# Mutations in a minibinder against biotin carboxyl carrier protein

The starting design was a 72-residue minibinder that lay against its target, the biotin carboxyl carrier protein of acetyl-CoA carboxylase, mainly through two strands and a long helix. All structures here were modelled and all effects on binding were computed from them, with nothing measured.

Target sequence: MKSKIDYKEISKLIDLLEKRNLLDFELETEGFKIKISREHKLPEVKESTVTTEHLKSDQKNEKKETIEEKKDKSTDNNLHFITSPMVGTFYRAPDPSSPPFVEMGEDIKKNQTLCIIEAMKLMNEIESDIDGIIEDIYVKNGNPVEYGQKLFSVKKK

Starting binder sequence: SMMRIRFKYRGKTFRAEHTRAELIEIVREYYERKGLPFDESEMPSDLLLALIATDVYIGMIDEIIEAARRRQ

The predicted pose of the binder on its target:
């Protein structure tokens, strides 16, 4: 078994991390495991965030009257859609014998795994980007999905 | 032997769990589709194969995203 470190392999690992801007990489095989993490890039602001989108809708918060806020009326607009980041097959559970990650009506939290999209032997775990309640699930387990196709709607809290 | 690869790309977590032979086949198919020369002997270790496979996966992810954008 060859477990000694080859400097050329380490160089290629570093190259991959830099070339693809990977923050995390993990490999596990029999008798060998490596995990690399880099500092998260979060210079922030601009690139990661809403600042831009803000420009549009702008905060019209003159919420002077909370009453309107009764606007939950915007409840109709309080649905958040989670879409597929790729073409693939939709799975609601990590394997056929496991229960689904989430069910309709279930309370979910940001970063909670909701489903998997599998394509070309690669599994993408789809996590919620908000807290809320699953309002609808649009795709059946095992069915194909396209890029950008709606998978879930989540009612914001 | 089973190889498990995990990485984050574009803010999303991707996983692959395959035997060494399956992973080599995935890489081979990608290289052939791209018209690139494939030589299995360039991947003698599990680490090197995993690195190459990850680069292949990222290329496939980018292709899928690009194709979807064109359909808009």
């Amino acid at each position: 078994m060859k477990s000694k470190i080859d400097y050329k392999e380490i160089s290629k690992l570093i190259d991959l991390l830099e070339k693809r801007n990977l923050l995390d990489f993990e490999l596990e095989t029999e008798g060998f495991k490596i995990k690399i993490s880099r500092e998260h890039k979060l210079p922030e602001v601009k690139e990661s965030t809403v600042t831009t989108e803000h420009l549009k809708s702008d905060q019209k918060n003159e919420k002077k009257e909370t009453i309107e806020e009764k606007k939950d009326k915007s409840t109709d607009n309080n649905l958040h859609f989670i879409t597929s980041p790729m073409v693939g097959t939709f799975y609601r559970a990590p394997d056929p014998s496991s229960p689904p990650f989430v069910e309709m009506g279930e309370d979910i939290k940001k970063n909670q795994t909701l489903c998997i999209i599998e394509a070309m032997k690669l599994m993408n775990e789809i996590e919620s980007d908000i807290d809320g309640i699953i309002e609808d699930i649009y795709v059946k387990n095992g069915n194909p999905v396209e890029y950008g196709q709606k998978l879930f709607s989540v009612k914001k809290k | 032997s089973m190889m498990r690869i995990r990485f984050k790309y574009r803010g999303k977590t991707f996983r692959a769990e395959h035997t060494r032979a399956e992973l080599i086949e995935i890489v081979r198919e990608y290289y052939e589709r791209k018209g690139l020369p494939f030589d299995e002997s360039e991947m003698p270790s599990d680490l090197l194969l995993a690195l190459i496979a990850t680069d292949v996966y990222i290329g496939m992810i980018d292709e899928i995203i690009e194709a979807a954008r064109r359909r808009q």

The binder's first strand paired backbone to backbone with target D24, E26 and E28, and its second strand did the same with target M123 and E125. Helix 2 began near target L27 and T29, crossed the target helix bearing K12, L13, L16, K19 and R20, and ended beside target M86, M120 and Y147. Each variant was compared with the parent sequence, meaning the best design up to that point.

Variant 1. The predicted effect of L51->I, in helix 2, was positive. Leucine had touched target K12, L13, L16 and F25. Isoleucine stayed against those helical residues but let go of F25, while binder M3 gained contact with target L27. A side chain that branches closer to the backbone may fit this space better, though the contacts alone do not explain the gain. The mutation was carried forward.

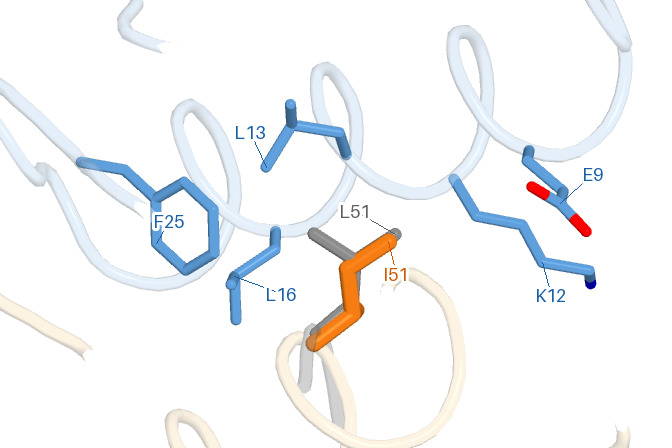
L51->I beside target K12, L13, L16 and F25, with the old side chain in gray, the new one in orange and target residues in blue. Throughout, dashed lines are the polar contacts of just the one model drawn; the text goes by what most predictions agree on, which may be fewer bonds.

Variant 2. I64->N, late in helix 2, was computed to be favorable. Asparagine kept the contacts that isoleucine had made with target M86, V87 and M120, and added a hydrogen bond to the V87 backbone. Loops often leave backbone groups free for pairing, so the amide probably helped by satisfying one that a hydrocarbon could not. N64 joined the parent sequence.

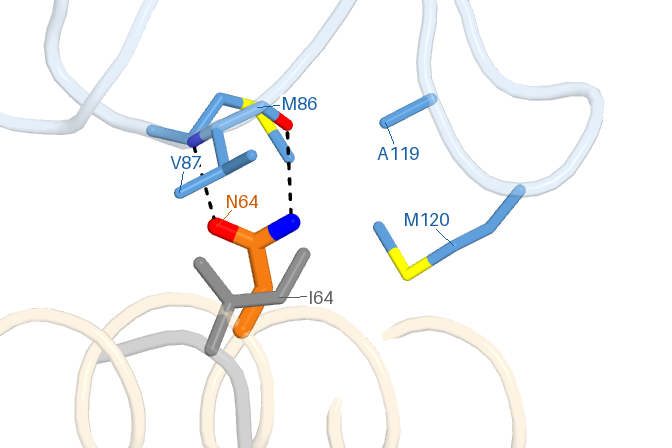
I64->N among target M86, V87, A119 and M120.

Variant 3. In strand 2, K12->Q had a positive predicted effect. Binder residue 12 rested on target P85 before and after. Elsewhere, binder R69 gained a hydrogen bond to target Y147, and binder R15 lost its close packing with target E125 while keeping the salt bridge. Nothing at the mutated site clearly accounted for the improvement. The glutamine was retained.

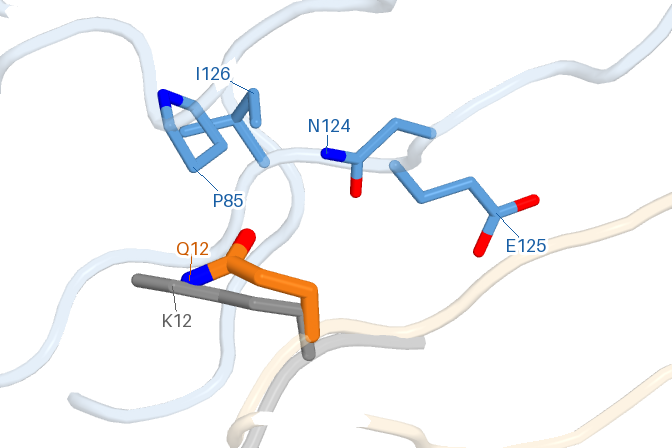
Binder K12->Q near target P85, N124, E125 and I126.

Variant 4. The pair Q12->N/Y57->F was computed to be neutral. Asparagine on strand 2 still met target P85 and also reached N124, while phenylalanine on helix 2 lay against target L122 as tyrosine had. Unless the two effects cancelled, neither the longer amide nor the tyrosine hydroxyl mattered much. The parent sequence was unchanged.

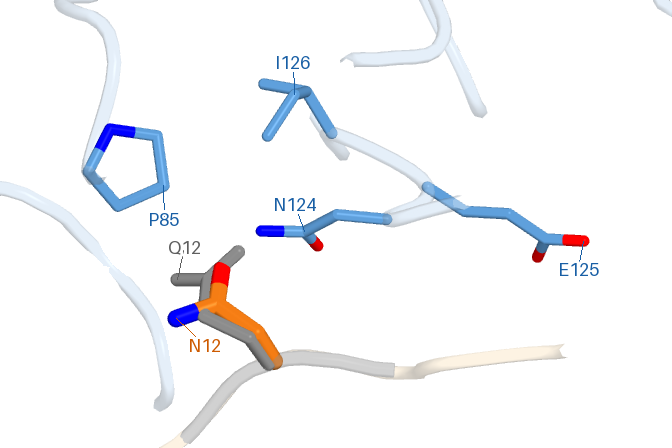
Q12->N with target P85, N124, E125 and I126.

Variant 5. I58->V/N64->Q, both in helix 2, made little predicted difference. Valine kept isoleucine's contact with target R20 but fell short of L22. Glutamine preserved the hydrogen bond to the target V87 backbone while losing touch with M120. Binder K8 and Y57 gained hydrogen bonds to the backbones of target L23 and K121, respectively, and binder R69 parted from target Y147. These gains and losses may have balanced, and the pair was not adopted.

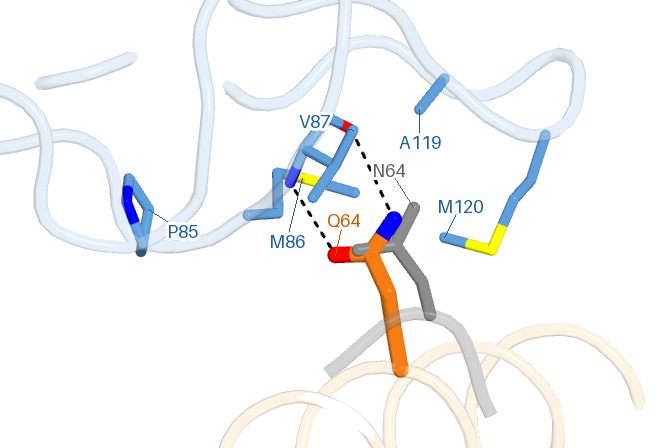
N64->Q beside target M86, V87 and M120.

Variant 6. For R4->N, in strand 1, the predicted effect was negligible. The backbone hydrogen bond to target E28 persisted, and asparagine also nestled against that residue. Strand pairing uses main-chain atoms, which probably explains why a long, charged side chain could be exchanged for a short, neutral one. R4 stayed.

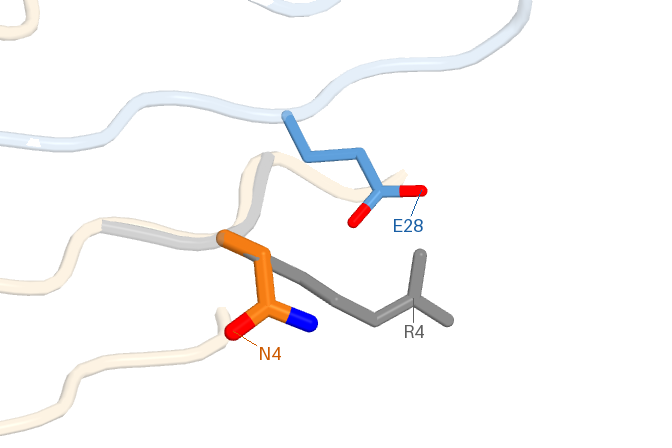
R4->N opposite target E28.

Variant 7. A50->M, early in helix 2, was computed to be unfavorable. Alanine had touched only target L27, whereas methionine extended to E28, T29 and F32 as well. Its neighbors rearranged: binder M3 and L47 lost contact with target L27, and binder I5 gained it. The larger side chain seems to have disturbed a close fit, so touching more of the target was no guarantee of a better interface. Alanine was kept.

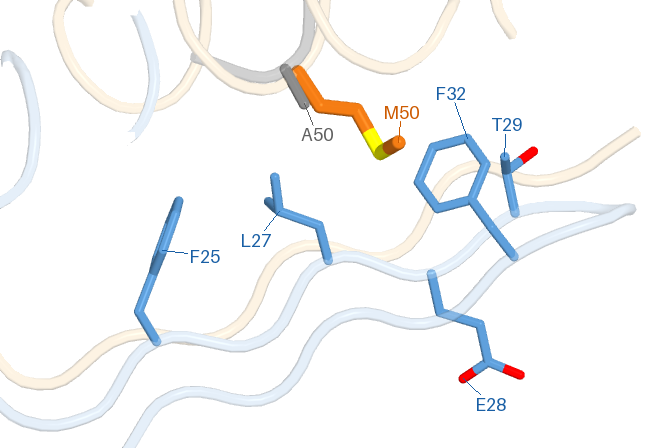
A50->M against target F25, L27, E28, T29 and F32.

Variant 8. Together, R15->L/Y57->V had a negative predicted effect. Leucine in strand 2 maintained the backbone pairing with target M123 but could not replace arginine's salt bridge to E125. Valine still touched target L122, though it offered less surface than the tyrosine ring, and binder F7 lost its own contact with L122. New salt bridges from binder R4 and D62 to target E28 and R20 evidently did not compensate. This variant alone could not assign the cost to either mutation, and neither was kept.

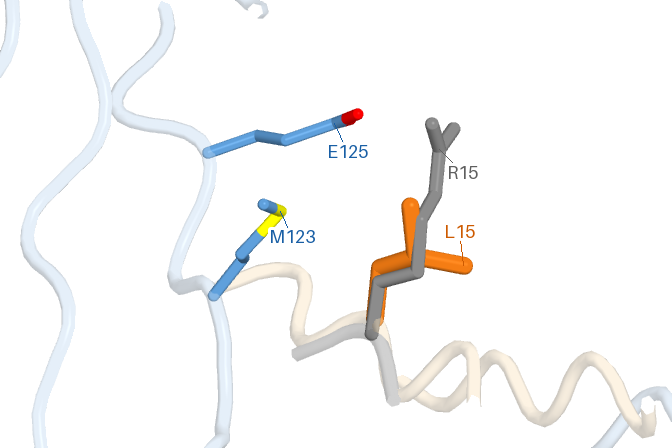
R15->L next to target M123 and E125.

Variant 9. The reversion I51->L was computed to be unfavorable. Leucine recovered its contact with target F25 while still meeting K12, L13 and L16. This agreed with the first variant, now in a background containing binder Q12 and N64. Since the two residues are isomers, the preference presumably reflects shape. I51 remained in the parent sequence.

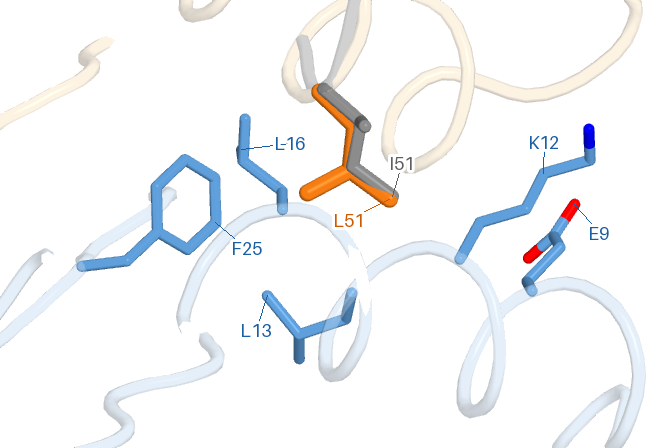
I51->L with target K12, L13, L16 and F25.

Variant 10. R15->K left predicted binding about the same. Lysine preserved the backbone bond to target M123 and the salt bridge to E125, and also lay closely along E125. Either basic residue could evidently serve this acidic neighbor, and the added contact brought no clear benefit. Arginine stayed in place.

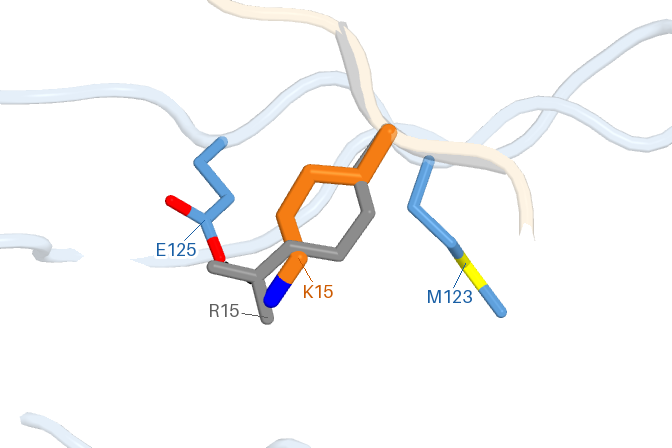
R15->K alongside target M123 and E125.

Variant 11. The predicted effect of A50->E was negative. Glutamate gave up alanine's contact with target L27 and found no stable partner, and binder M3 also lost L27. A carboxylate is costly to strip of water beside a hydrophobic surface. Since uncharged methionine had also been unfavorable, however, the simplest shared explanation is limited room. A50 was retained.

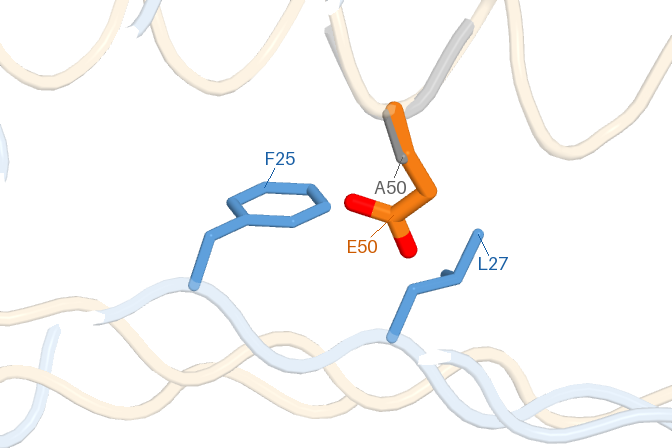
A50->E near target F25 and L27.

Variant 12. S45->K, in the loop just before helix 2, was computed to be unfavorable. Serine had formed a hydrogen bond with target E9, whereas lysine only grazed target K4, D6 and E9. Although acidic residues were nearby, the long, flexible side chain formed no salt bridge. A short hydroxyl-bearing residue was probably better placed to engage E9, and the lysine was dropped.

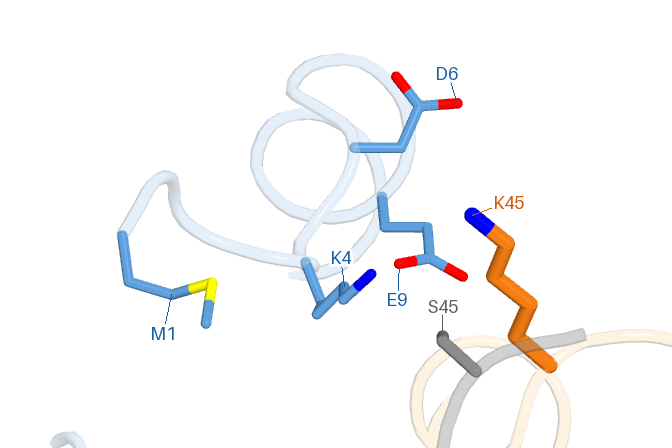
S45->K with target M1, K4, D6 and E9.

Variant 13. In helix 2, I61->L had a negative predicted effect. Isoleucine had rested on target L122, but leucine turned to target M86, and binder F14 lost its contact with M86. Moving the branch point may have left L122 less covered while displacing a neighbor. A new salt bridge between binder D62 and target R20 did not make up the difference, so I61 stayed.

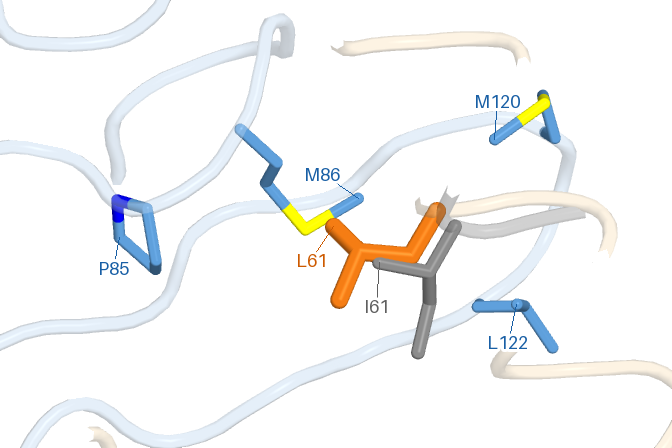
I61->L among target P85, M86, M120 and L122.

Variant 14. I58->N was computed to be unfavorable. Isoleucine had sat against target R20 and L22, while asparagine only brushed L22. Binder Y9 also lost L22, and binder D46 and I51 lost target T29 and K12, respectively. Leucine and the hydrocarbon stem of arginine present a largely nonpolar surface, which an amide would be expected to cover poorly. The mutation was not carried forward.

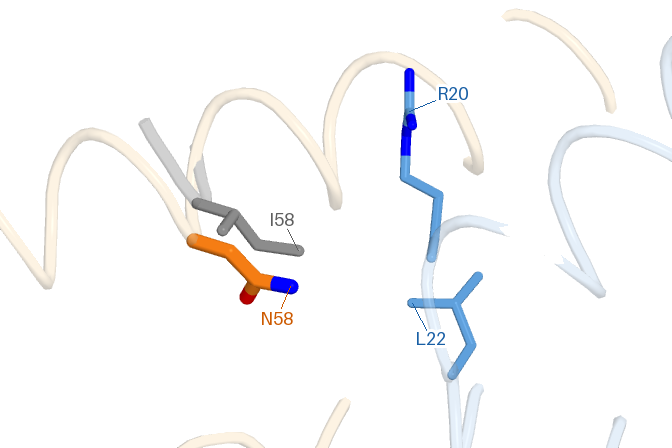
I58->N beside target R20 and L22.

Variant 15. On its own, R15->L had an essentially neutral predicted effect. The salt bridge to target E125 disappeared and the backbone bond to target M123 held, so the charge pair appeared dispensable. This pointed to Y57->V as the likely cause of the loss in variant 8, either alone or through the combination. The parent sequence kept R15.

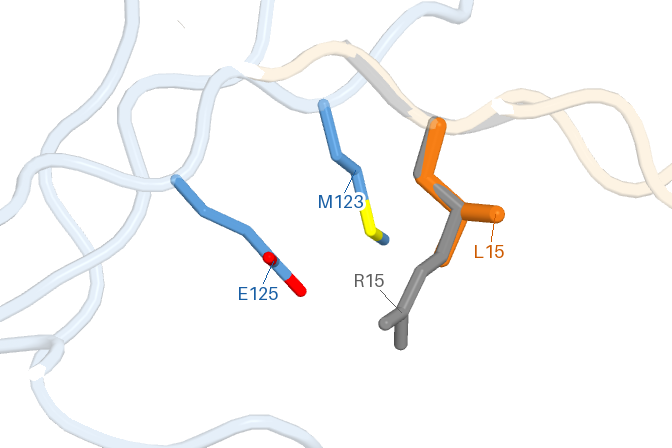
R15->L opposite target M123 and E125.

Variant 16. The predicted effect of S45->T/I58->V was positive. Threonine kept serine's hydrogen bond to target E9 and, with its extra methyl group, also fitted snugly against that residue. Valine held on to target R20 but not L22, and binder K8 gained a backbone hydrogen bond with target L23. That bond had also accompanied valine in variant 5, hinting that the smaller residue lets the strands pair further. Neither mutation was tested alone, so the credit belonged to the pair, and both entered the parent sequence.

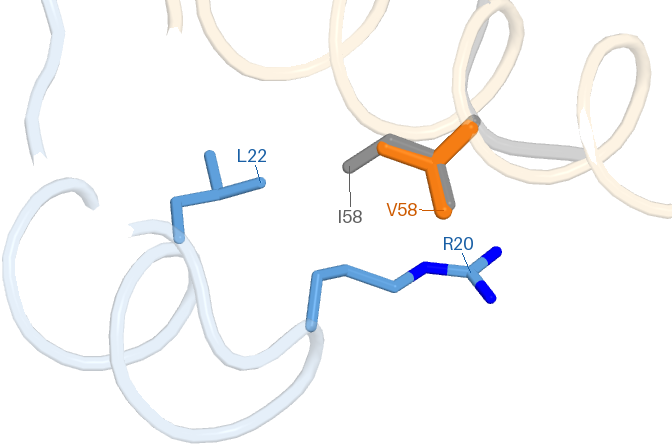
I58->V with target R20 and L22.

Variant 17. F14->Y, in strand 2, was computed to make no appreciable difference. Tyrosine remained against target L122 and N124 but lacked phenylalanine's contact with M86. The shared aromatic ring probably did most of the work, with the hydroxyl merely tolerated. F14 was kept.

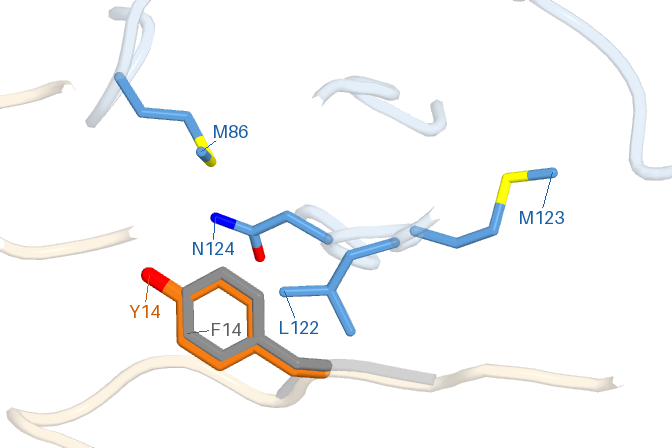
F14->Y near target M86, L122, M123 and N124.

Variant 18. D55->L, midway along helix 2, had a strongly negative predicted effect. Aspartate had touched target L16, formed salt bridges with K19 and R20, and made a hydrogen bond to R20 through its own backbone. Leucine preserved only the L16 contact. Binder L47 and L48 also lost target F25 and K12, respectively. The carboxylate probably anchored the helix to this basic patch, a job that a hydrophobic group of similar size could not do. D55 stayed.

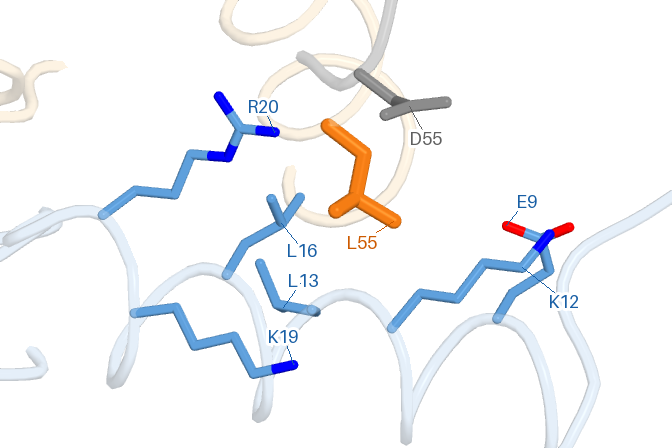
D55->L facing target L16, K19 and R20.

Variant 19. V58->Y was computed to be highly unfavorable. Tyrosine met target L22 in place of R20, and binder F7 lost its contact with L22. Binder K8 also lost its backbone pairing with target L23 and a hydrogen bond from its backbone to target D24. The bulky ring may have wedged in beside the first strand and loosened its pairing. Valine was retained.

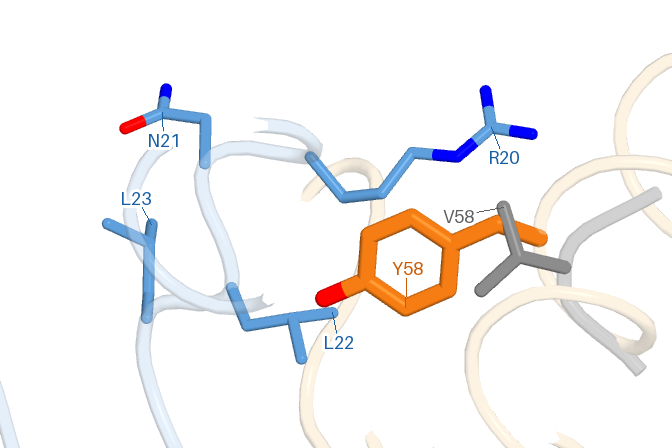
V58->Y beside target R20, N21, L22 and L23.

The best design overall was variant 16, which carried K12->Q/S45->T/L51->I/I58->V/I64->N. It was computed to be far more favorable than the starting design, and its interface was predicted with confidence.

Final binder sequence: SMMRIRFKYRGQTFRAEHTRAELIEIVREYYERKGLPFDESEMPTDLLLAIIATDVYVGMIDENIEAARRRQ

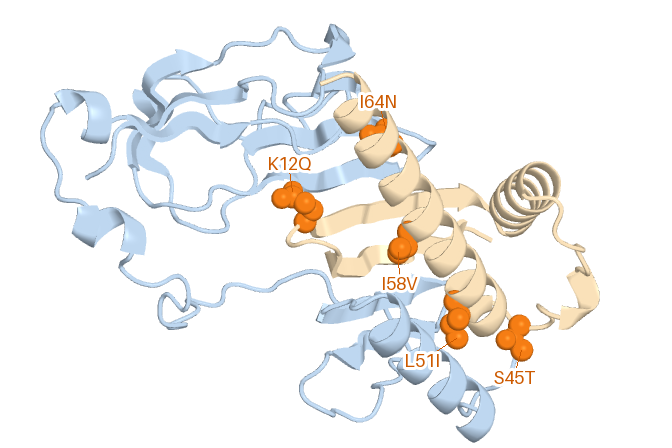
The final complex, with the target in pale blue, the binder in pale orange and the side chains that differ from the start as orange spheres.

Against this target, the predictions favored a binder that paired its strands with the stretches around target L23 to E28 and M123 to E125, and laid a closely fitted helix alongside. On the strands, binder positions 4 and 15 held on through the backbone and tolerated loss of their charge. Position 14 accepted phenylalanine or tyrosine, and position 12 did better with glutamine than with lysine.

Helix 2 and the loop before it were more selective. The predictions strongly favored aspartate at binder position 55, facing target K19 and R20. They also favored alanine at 50 against target L27, isoleucine at 51 against the target helix, and isoleucine at 61 against target L122. Position 58 suited a compact hydrophobic residue such as valine or isoleucine, and 57 probably needed an aromatic ring. Polar groups did well where they had a defined partner: a hydroxyl at binder position 45 for target E9, and an amide at 64 for the target V87 backbone. The changes to avoid, by prediction, were above all leucine in place of the acid at 55 and a bulky ring at 58, followed by larger residues at 50, asparagine at 58, lysine at 45, and leucine at 51 or 61.